Engineer: The target, a DNA primase sequence from Bacillales, ends in a tryptophan whose broad ring lies within the binding site. The binder is an 89-residue miniprotein.

Target: MLVRFGTKKHIIAYDTDALSKEDSVDGKNQQVFDHVIDFAKQSKAAGIPTYLWTWNANDGKGLDDLLKNRKLPIEVNLLTKQRRAVTLENINQVW

Starting binder: EDEDEDEDEAAPAALAQLLLFLSLLLRSPTGPAGPAPALLSRIRSKIKGEASATIDVSDDGRASLVFNFRFPNGRRMAVAQEFDRRRVE

Modelled complex:
Amino acid sequence: MLVRFGTKKHIIAYDTDALSKEDSVDGKNQQVFDHVIDFAKQSKAAGIPTYLWTWNANDGKGLDDLLKNRKLPIEVNLLTKQRRAVTLENINQVW
Amino acid sequence: EDEDEDEDEAAPAALAQLLLFLSLLLRSPTGPAGPAPALLSRIRSKIKGEASATIDVSDDGRASLVFNFRFPNGRRMAVAQEFDRRRVE
Repeated sequence: MLVRFGTKKHIIAYDTDALSKEDSVDGKNQQVFDHVIDFAKQSKAAGIPTYLWTWNANDGKGLDDLLKNRKLPIEVNLLTKQRRAVTLENINQVW
Repeated sequence: EDEDEDEDEAAPAALAQLLLFLSLLLRSPTGPAGPAPALLSRIRSKIKGEASATIDVSDDGRASLVFNFRFPNGRRMAVAQEFDRRRVE
């Protein structure tokens, strides 16, 4: 295949309280998180890194709520666990 | 007593199927108009919820595709891809 769509990364933004491992030892958030990790592994095997944008649920339920409150998410590499701040420019390039 | 227990339910299993399906798409060429309507219909069926996709193309030739999903329990998920728009005519 020629490079027809040069996908460079995936970003997942799920309602943030659904992915909190600390709150969810009863299994719900853990199952969701495990599926997101499986996706990240499959995507990396295809050469495409996957990042999660997460934030404190008190700052907004969804990403659009977060941005209306003038907050920015944290970007997490799901496989290396490295975290970095997301800038407004990063958001405008994707969203 | 009814015991339709938690179908939150729909979130974990449906999410797994959705993410697996999306991972297969990531390794395949994507059409210039974004995902096919039949794909979105299959996703809606799998998650028992809503699904849509938006492609956004900037003047500098970069493009993004954002899937938006809503599960029966009201939770929302967005998955964004950035790509080079050379295939869009």

How does it sit?

Analyst: Its third strand pairs with a target strand, while its first helix lies against a target helix. Every structure and outcome here is computed from models of the complex, not measured.

Engineer: Mutations are always in the binder, and the partners I name are the target's. Take Ala11 to Val, Asn68 to Arg and Ala80 to Arg. Ala11, in the first helix, grazes Tyr14; Asn68, in the second strand, has no steady partner; Ala80, in the third, pairs backbones with Ile11 and touches Trp95.

Analyst: Predicted affinity is higher, making this the current lead. Arg80 keeps those contacts, lies along target Ile11 and hydrogen-bonds to Gln93. Val11 and Arg68 make only light contact, so arginine's reach at 80 is a plausible contributor, though it is not isolated.

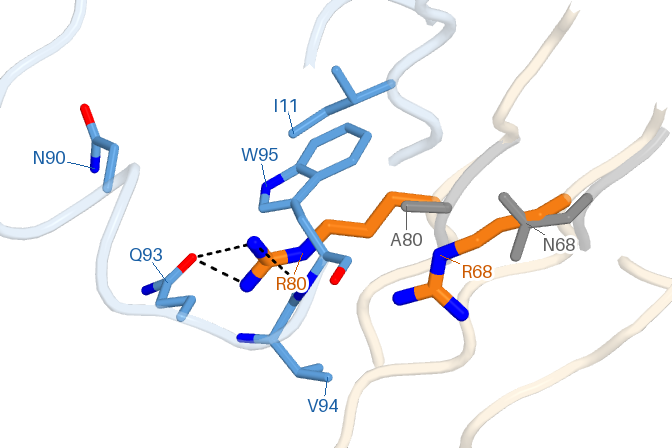
Ala80 to Arg and Asn68 to Arg near target Ile11, Gln93, Val94 and Trp95, with old side chains gray, new ones orange and target residues blue. Here and below, any dashes link polar atoms that lie close in one sampled model; the text follows the consensus of the predictions, so the two can differ.

Engineer: What about Leu22 to Met and Pro29 to Glu? Helical Leu22 brushes Phe39, and Pro29, in a loop, rests on Arg4.

Analyst: Predicted binding is essentially unchanged, so neither is kept. Met22 still only brushes target Phe39. Glu29 forms a salt bridge with Arg4, but binder Val88 loses its backbone pairing with target Leu2, perhaps offsetting it.

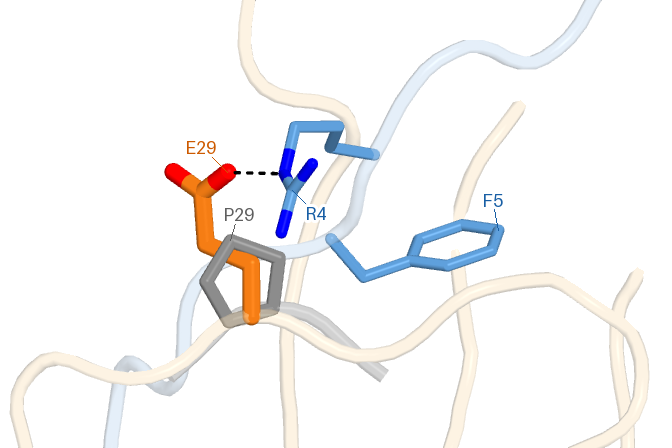
Pro29 to Glu beside target Arg4 and Phe5.

Engineer: Suppose Leu22 to Met comes with Pro12 to Gly. Pro12, in the first helix, touches Val32, and its backbone hydrogen-bonds to His35.

Analyst: This improves predicted binding, and both mutations join the current lead. Gly12 hardly meets the target, but Met22 now nestles against target His10, Ser43 and Ile48. Since methionine did not reach them before, removing the rigid proline may let the helix settle differently.

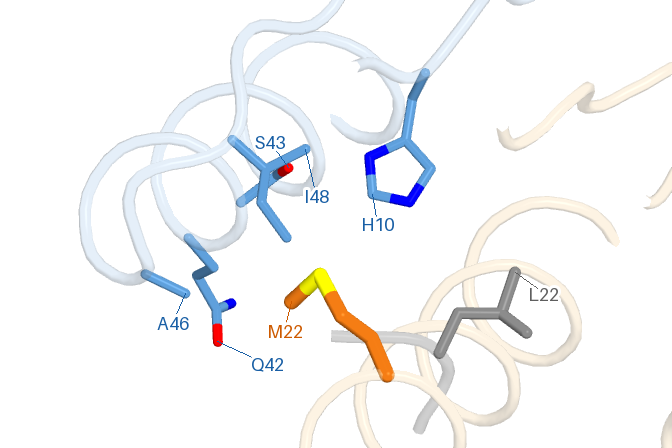
Leu22 to Met near target His10, Ser43 and Ile48, with the old binder laid onto the new pose.

Engineer: And Glu1 to Ser, Asp8 to Ala and Leu25 to Val? Glu1 has no stable contact. In the helix, Asp8 touches Gln31 and hydrogen-bonds to His35, while Leu25 skims Thr7.

Analyst: Predicted affinity is much higher, and all three carry forward. Ser1 stays free. Ala8 keeps a backbone bond to target His35 and adds Val32, while Val25 meets Phe5. Binder Asp4 and Glu7 gain hydrogen bonds to target Asn29. Small nonpolar side chains may seat the helix better, though the credit is shared.

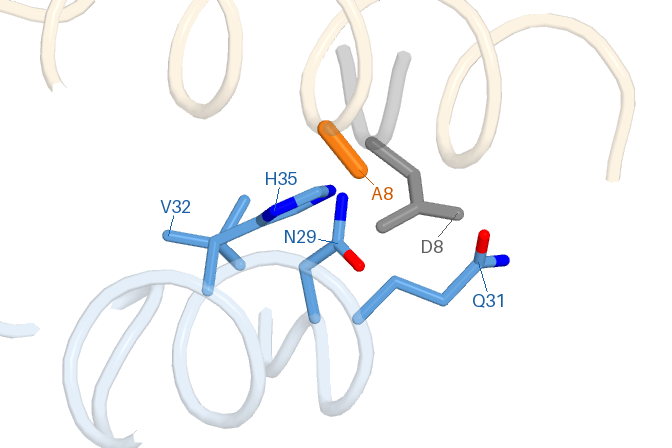
Asp8 to Ala beside target Asn29, Gln31, Val32 and His35.

Engineer: How do Gly12 to Pro and Leu19 to Ala fare? Gly12 grazes His35, and Leu19, further along the helix, covers Phe39, Gln42 and Ser43.

Analyst: Predicted binding is reduced, so the current lead stands. Pro12 leans on target His35, but Ala19 scarcely reaches Phe39 and Gln42, and the helix loses its bonds to Asn29. Lost nonpolar coverage and a less adaptable helix could both matter.

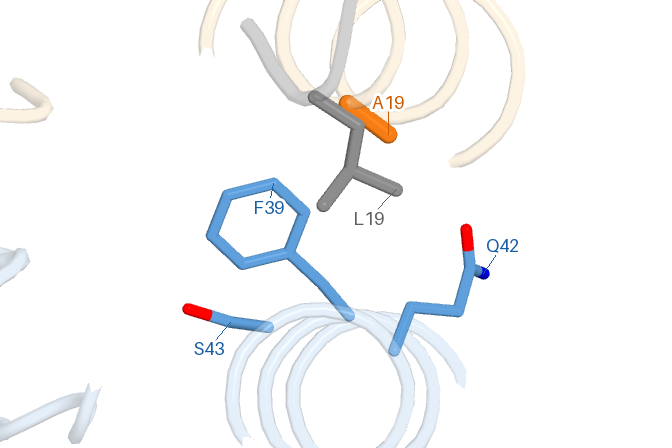
Leu19 to Ala facing target Phe39, Gln42 and Ser43.

Engineer: In the third strand, consider Val79 to Pro and Asp84 to Glu. Val79 lies against Ile12, and Asp84 pairs backbones with Gly6.

Analyst: Here predicted affinity is far lower. Glu84 keeps its pairing and adds a salt bridge to target Lys8, but Pro79 makes only faint contact with Ile11 and Ile12. Proline has no backbone amide hydrogen and fits strands poorly, so it probably distorts the binder's sheet.

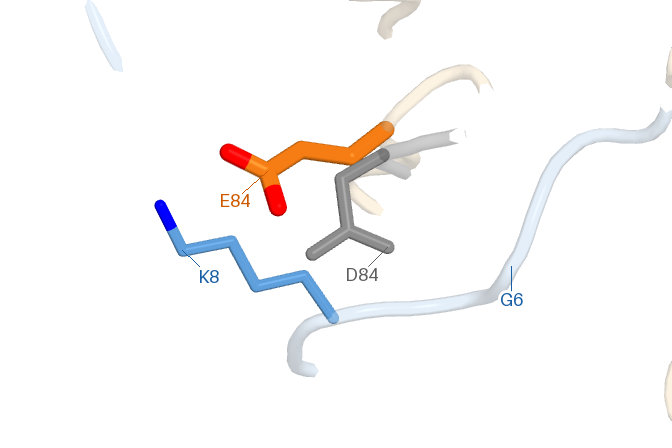
Asp84 to Glu near target Gly6 and Lys8.

Engineer: What of Glu7 to Ile, Pro29 to Asn and Arg75 to Tyr? Glu7 hydrogen-bonds to Tyr14 and Asn29, and Pro29 now only skims Arg4. Arg75, in the third strand, lies over Tyr14, Asp15 and Ala18 and forms a salt bridge with Asp17.

Analyst: The mutant has lower predicted affinity. Asn29 of the binder hydrogen-bonds to target Arg4, and both Ile7 and Tyr75 touch target Leu19. However, Glu7's hydrogen bonds and the Asp17 bridge vanish, suggesting that extra nonpolar contact cannot replace these polar partnerships.

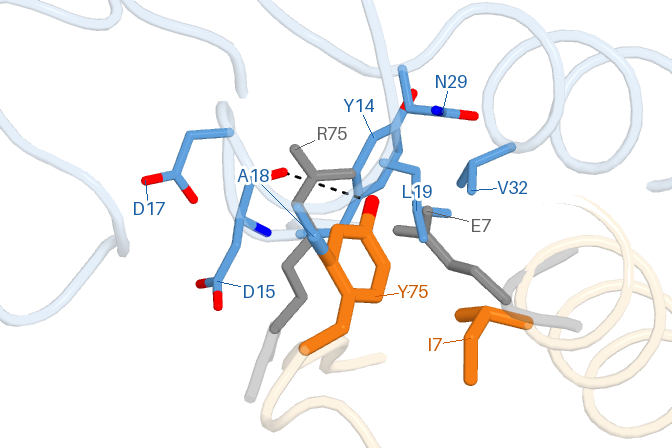
Arg75 to Tyr and Glu7 to Ile among target Tyr14, Asp17, Leu19 and Asn29.

Engineer: Take Ala8 to Trp with Arg80 to His. Ala8 sits by Gln31, Val32 and His35; Arg80 spans Ile11 and Trp95, hydrogen-bonding to Gln93 and the Val94 backbone.

Analyst: Predicted binding is sharply reduced. Trp8 adds a hydrogen bond to target Gln31, yet the helix loses its hold on Asn29, and His80 gives up Trp95 and Gln93. Tryptophan may be too bulky here, or histidine too short.

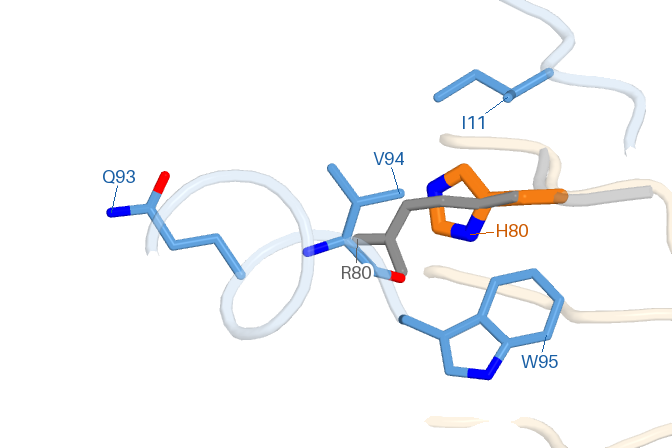
Arg80 to His near target Ile11, Gln93, Val94 and Trp95.

Engineer: How about Phe71 to Glu and Ala78 to Val? Phe71, in the second strand, rests against Tyr14. Ala78, in the third, pairs backbones with Ala13 and touches Trp95.

Analyst: Much lower predicted affinity results. Val78 keeps both contacts and Glu71 hydrogen-bonds to target Tyr14, while binder Glu7 loses its own bond there. The contacts hardly explain so large a drop; losing the aromatic ring or crowding position 78 might.

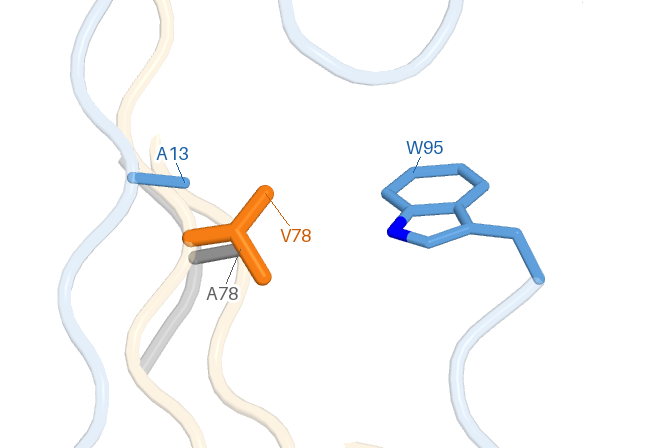
Ala78 to Val beside target Ala13 and Trp95.

Engineer: On the helix, what about Leu19 to Ile and Met22 to His? Leu19 covers Phe39, Gln42 and Ser43, and Met22 now reaches Thr7, His10 and Ile48.

Analyst: Predicted affinity is lower. Ile19 lets go of target Ser43, and His22 retains only Ile48. A branched residue and a stiff polar ring probably follow this surface less closely than leucine and flexible methionine.

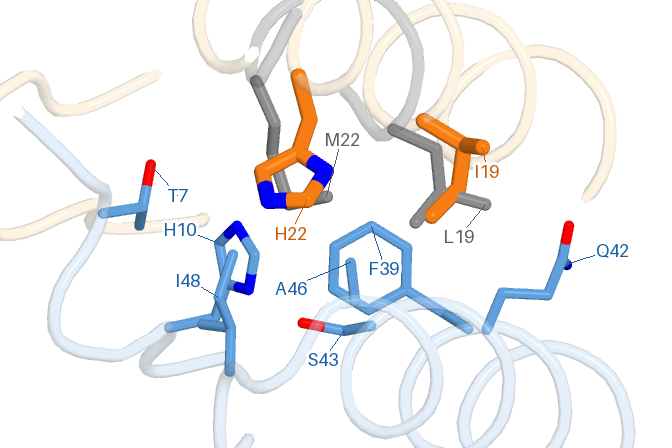
Met22 to His and Leu19 to Ile near target His10, Phe39, Ser43 and Ile48.

Engineer: Consider Leu26 to Ala, Arg76 to Lys and Arg80 to Lys. Helical Leu26 skims Arg4, Phe5 and Gly6. Strand residue Arg76 pairs with Asp15 and forms salt bridges to it and Asp65, while Arg80 spans Ile11, Gln93 and Trp95.

Analyst: Predicted binding stays about the same, and the current lead is retained. Ala26 still grazes target Phe5. Lys76 keeps the backbone pairing and bridges to Asp64 instead. Lys80 covers Ile11 and Trp95 without side-chain hydrogen bonds, so a long cation may suffice at both strand positions.

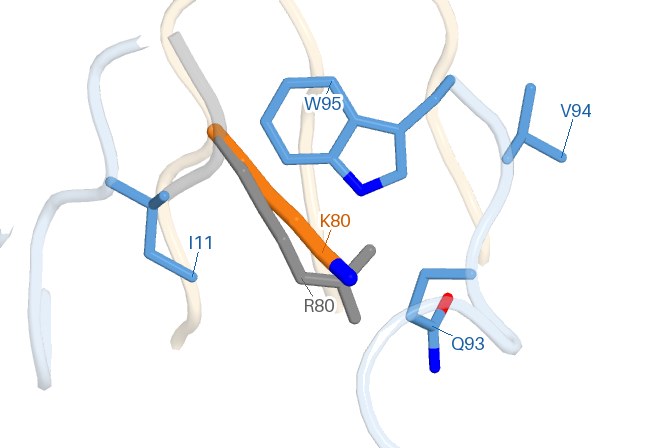
Arg80 to Lys near target Ile11, Gln93, Val94 and Trp95.

Engineer: And Arg27 to Ala, Gln81 to Met and Asp84 to Glu? Helical Arg27 brushes Arg4; in the strand, Gln81 lies on His10 and Asp84 pairs with Gly6.

Analyst: This combination reduces predicted binding. Ala27 touches nothing steadily, Met81 keeps target His10, and Glu84 keeps its pairing without the Lys8 bridge. Binder Leu18, Leu19 and Met22 each lose some contact, but the cause is unclear.

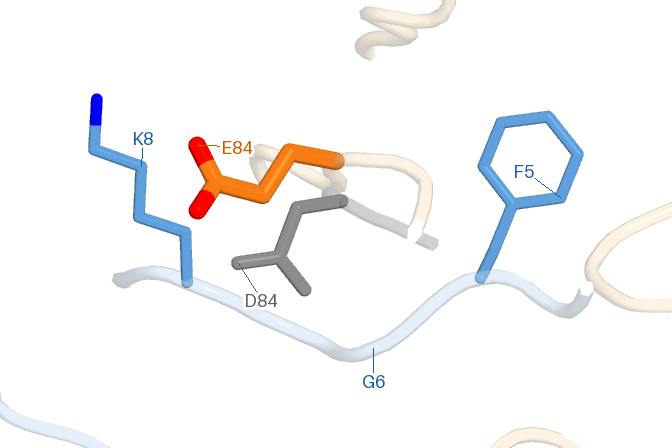
Asp84 to Glu near target Phe5, Gly6 and Lys8.

Engineer: What happens with Met22 to Leu, Val66 to Leu and Arg75 to Tyr? Met22 reaches Thr7, His10 and Ile48; Val66, in the second strand, touches Val94 and Trp95; Arg75 bridges to Asp17.

Analyst: Predicted affinity comes out lower. Leu22 misses target Ile48, Leu66 misses Trp95, and Tyr75 stays over Tyr14 but cannot form the salt bridge. Any of these losses could contribute.

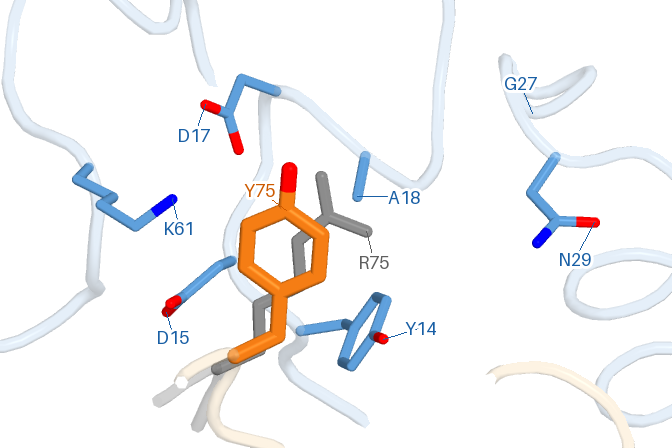
Arg75 to Tyr near target Tyr14, Asp15, Asp17 and Lys61.

Engineer: Take Leu18 to Glu, Arg27 to Met and Val66 to Ile. Helical Leu18 lies against Phe39, Arg27 brushes Arg4, and Val66 touches Val94 and Trp95.

Analyst: Predicted binding is greatly reduced. Glu18 and Met27 have no steady target partner, and Ile66 retains only Val94. A charge beside target Phe39 is a likely culprit, since it replaces nonpolar contact and is costly to bury.

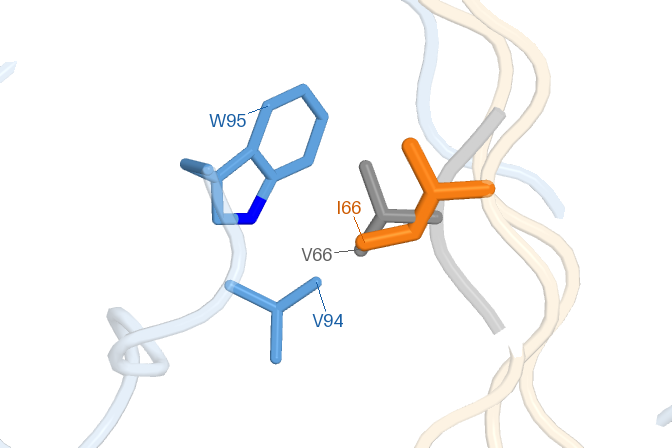
Val66 to Ile beside target Val94 and Trp95.

Engineer: What about Glu7 to Arg and Ala78 to Leu? Glu7 bonds to Tyr14 and Asn29, while Ala78 sits by Ala13 and Trp95.

Analyst: The predicted affinity is far lower. Arg7 only grazes target Tyr14, its hydrogen bonds gone. Leu78 keeps the pairing and adds Val94. Both mutants that enlarge position 78 fare badly, hinting at limited room, though each has another mutation.

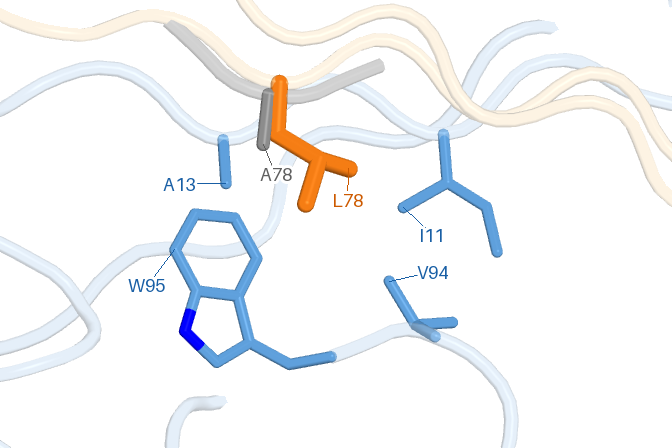
Ala78 to Leu near target Ile11, Ala13, Val94 and Trp95.

Engineer: Suppose Phe71 to Gln comes with Arg85 to Glu. Phe71 rests against Tyr14, and Arg85, in the third strand, lies across Val3 and Phe5.

Analyst: That leaves predicted binding much reduced. Gln71 trades close contact with target Tyr14 for a hydrogen bond, and Glu85 loses Phe5. As with glutamate at 71, a polar group seems a poor substitute for the ring, although the charge reversal at 85 may also hurt.

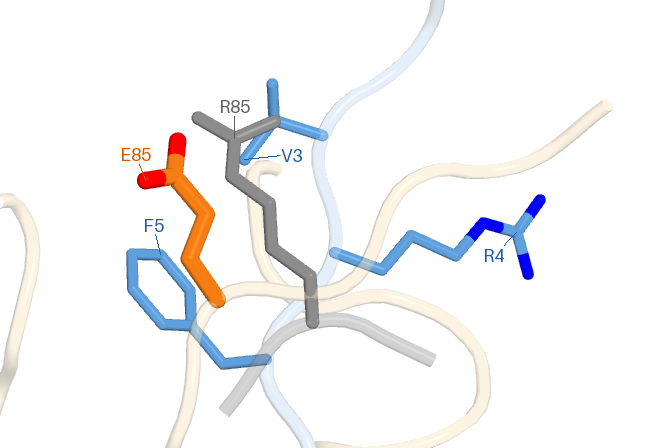
Arg85 to Glu near target Val3, Arg4 and Phe5.

Engineer: And Leu19 to Ile, Arg75 to Ala and Phe83 to Ile? Leu19 covers Phe39, Gln42 and Ser43; Arg75 bridges to Asp17; Phe83, in the third strand, spans Phe5, Gly6 and Thr7.

Analyst: Predicted affinity is lower than the current lead's. Ile19 keeps its partners this time, but Ala75 just brushes target Tyr14 and Asp15, and Ile83 holds only Phe5. The lost salt bridge and reduced coverage probably both count.

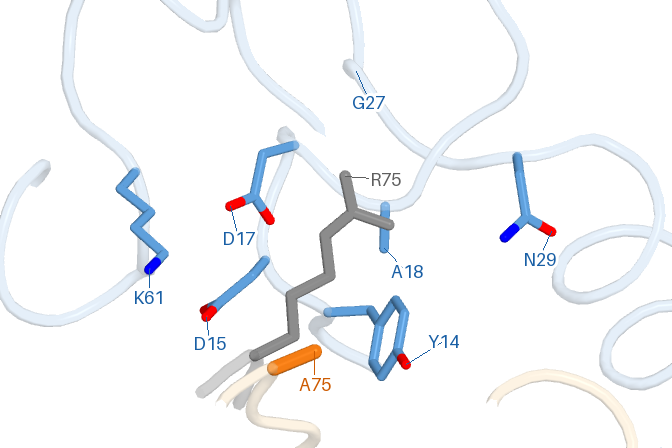
Arg75 to Ala near target Tyr14, Asp15 and Asp17.

Engineer: Which design comes out best overall?

Analyst: The one carrying Glu1 to Ser, Asp8 to Ala, Ala11 to Val, Pro12 to Gly, Leu22 to Met, Leu25 to Val, Asn68 to Arg and Ala80 to Arg. Its predicted affinity is much higher than the starting binder's, and its modelled interface is confident.

Final binder: SDEDEDEAEAVGAALAQLLLFMSLVLRSPTGPAGPAPALLSRIRSKIKGEASATIDVSDDGRASLVFRFRFPNGRRMAVRQEFDRRRVE

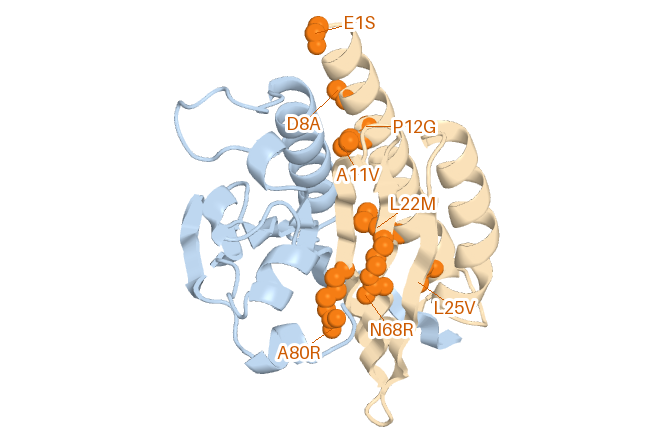
The whole final complex, with the target pale blue, the binder pale orange and side chains that differ from the start as orange spheres.

Engineer: So what does this target want from a binder?

Analyst: The predictions favor an unbroken strand, binder positions 76 to 88, paired with the target's backbone from Asp15 to Leu2. Along it, they favor arginine at 75 for target Asp17, arginine or lysine at 76 for the neighboring aspartates, alanine at 78, and a long cation at 80 over Ile11 and Trp95. Binder Phe71 suits target Tyr14, Phe83 and Arg85 suit Phe5, and Val66 suits Trp95.

On the helix, they favor glutamate at 7 for target Tyr14 and Asn29, small residues at 8 and 12, leucines at 18 and 19 against Phe39, methionine at 22 reaching Ile48, and valine at 25 by Phe5. Because the mutations come in groups, these preferences are inferences. The predictions argue against proline in the pairing strand, bulk at 8 or 78, charge at 18, and polar replacements for the ring at 71.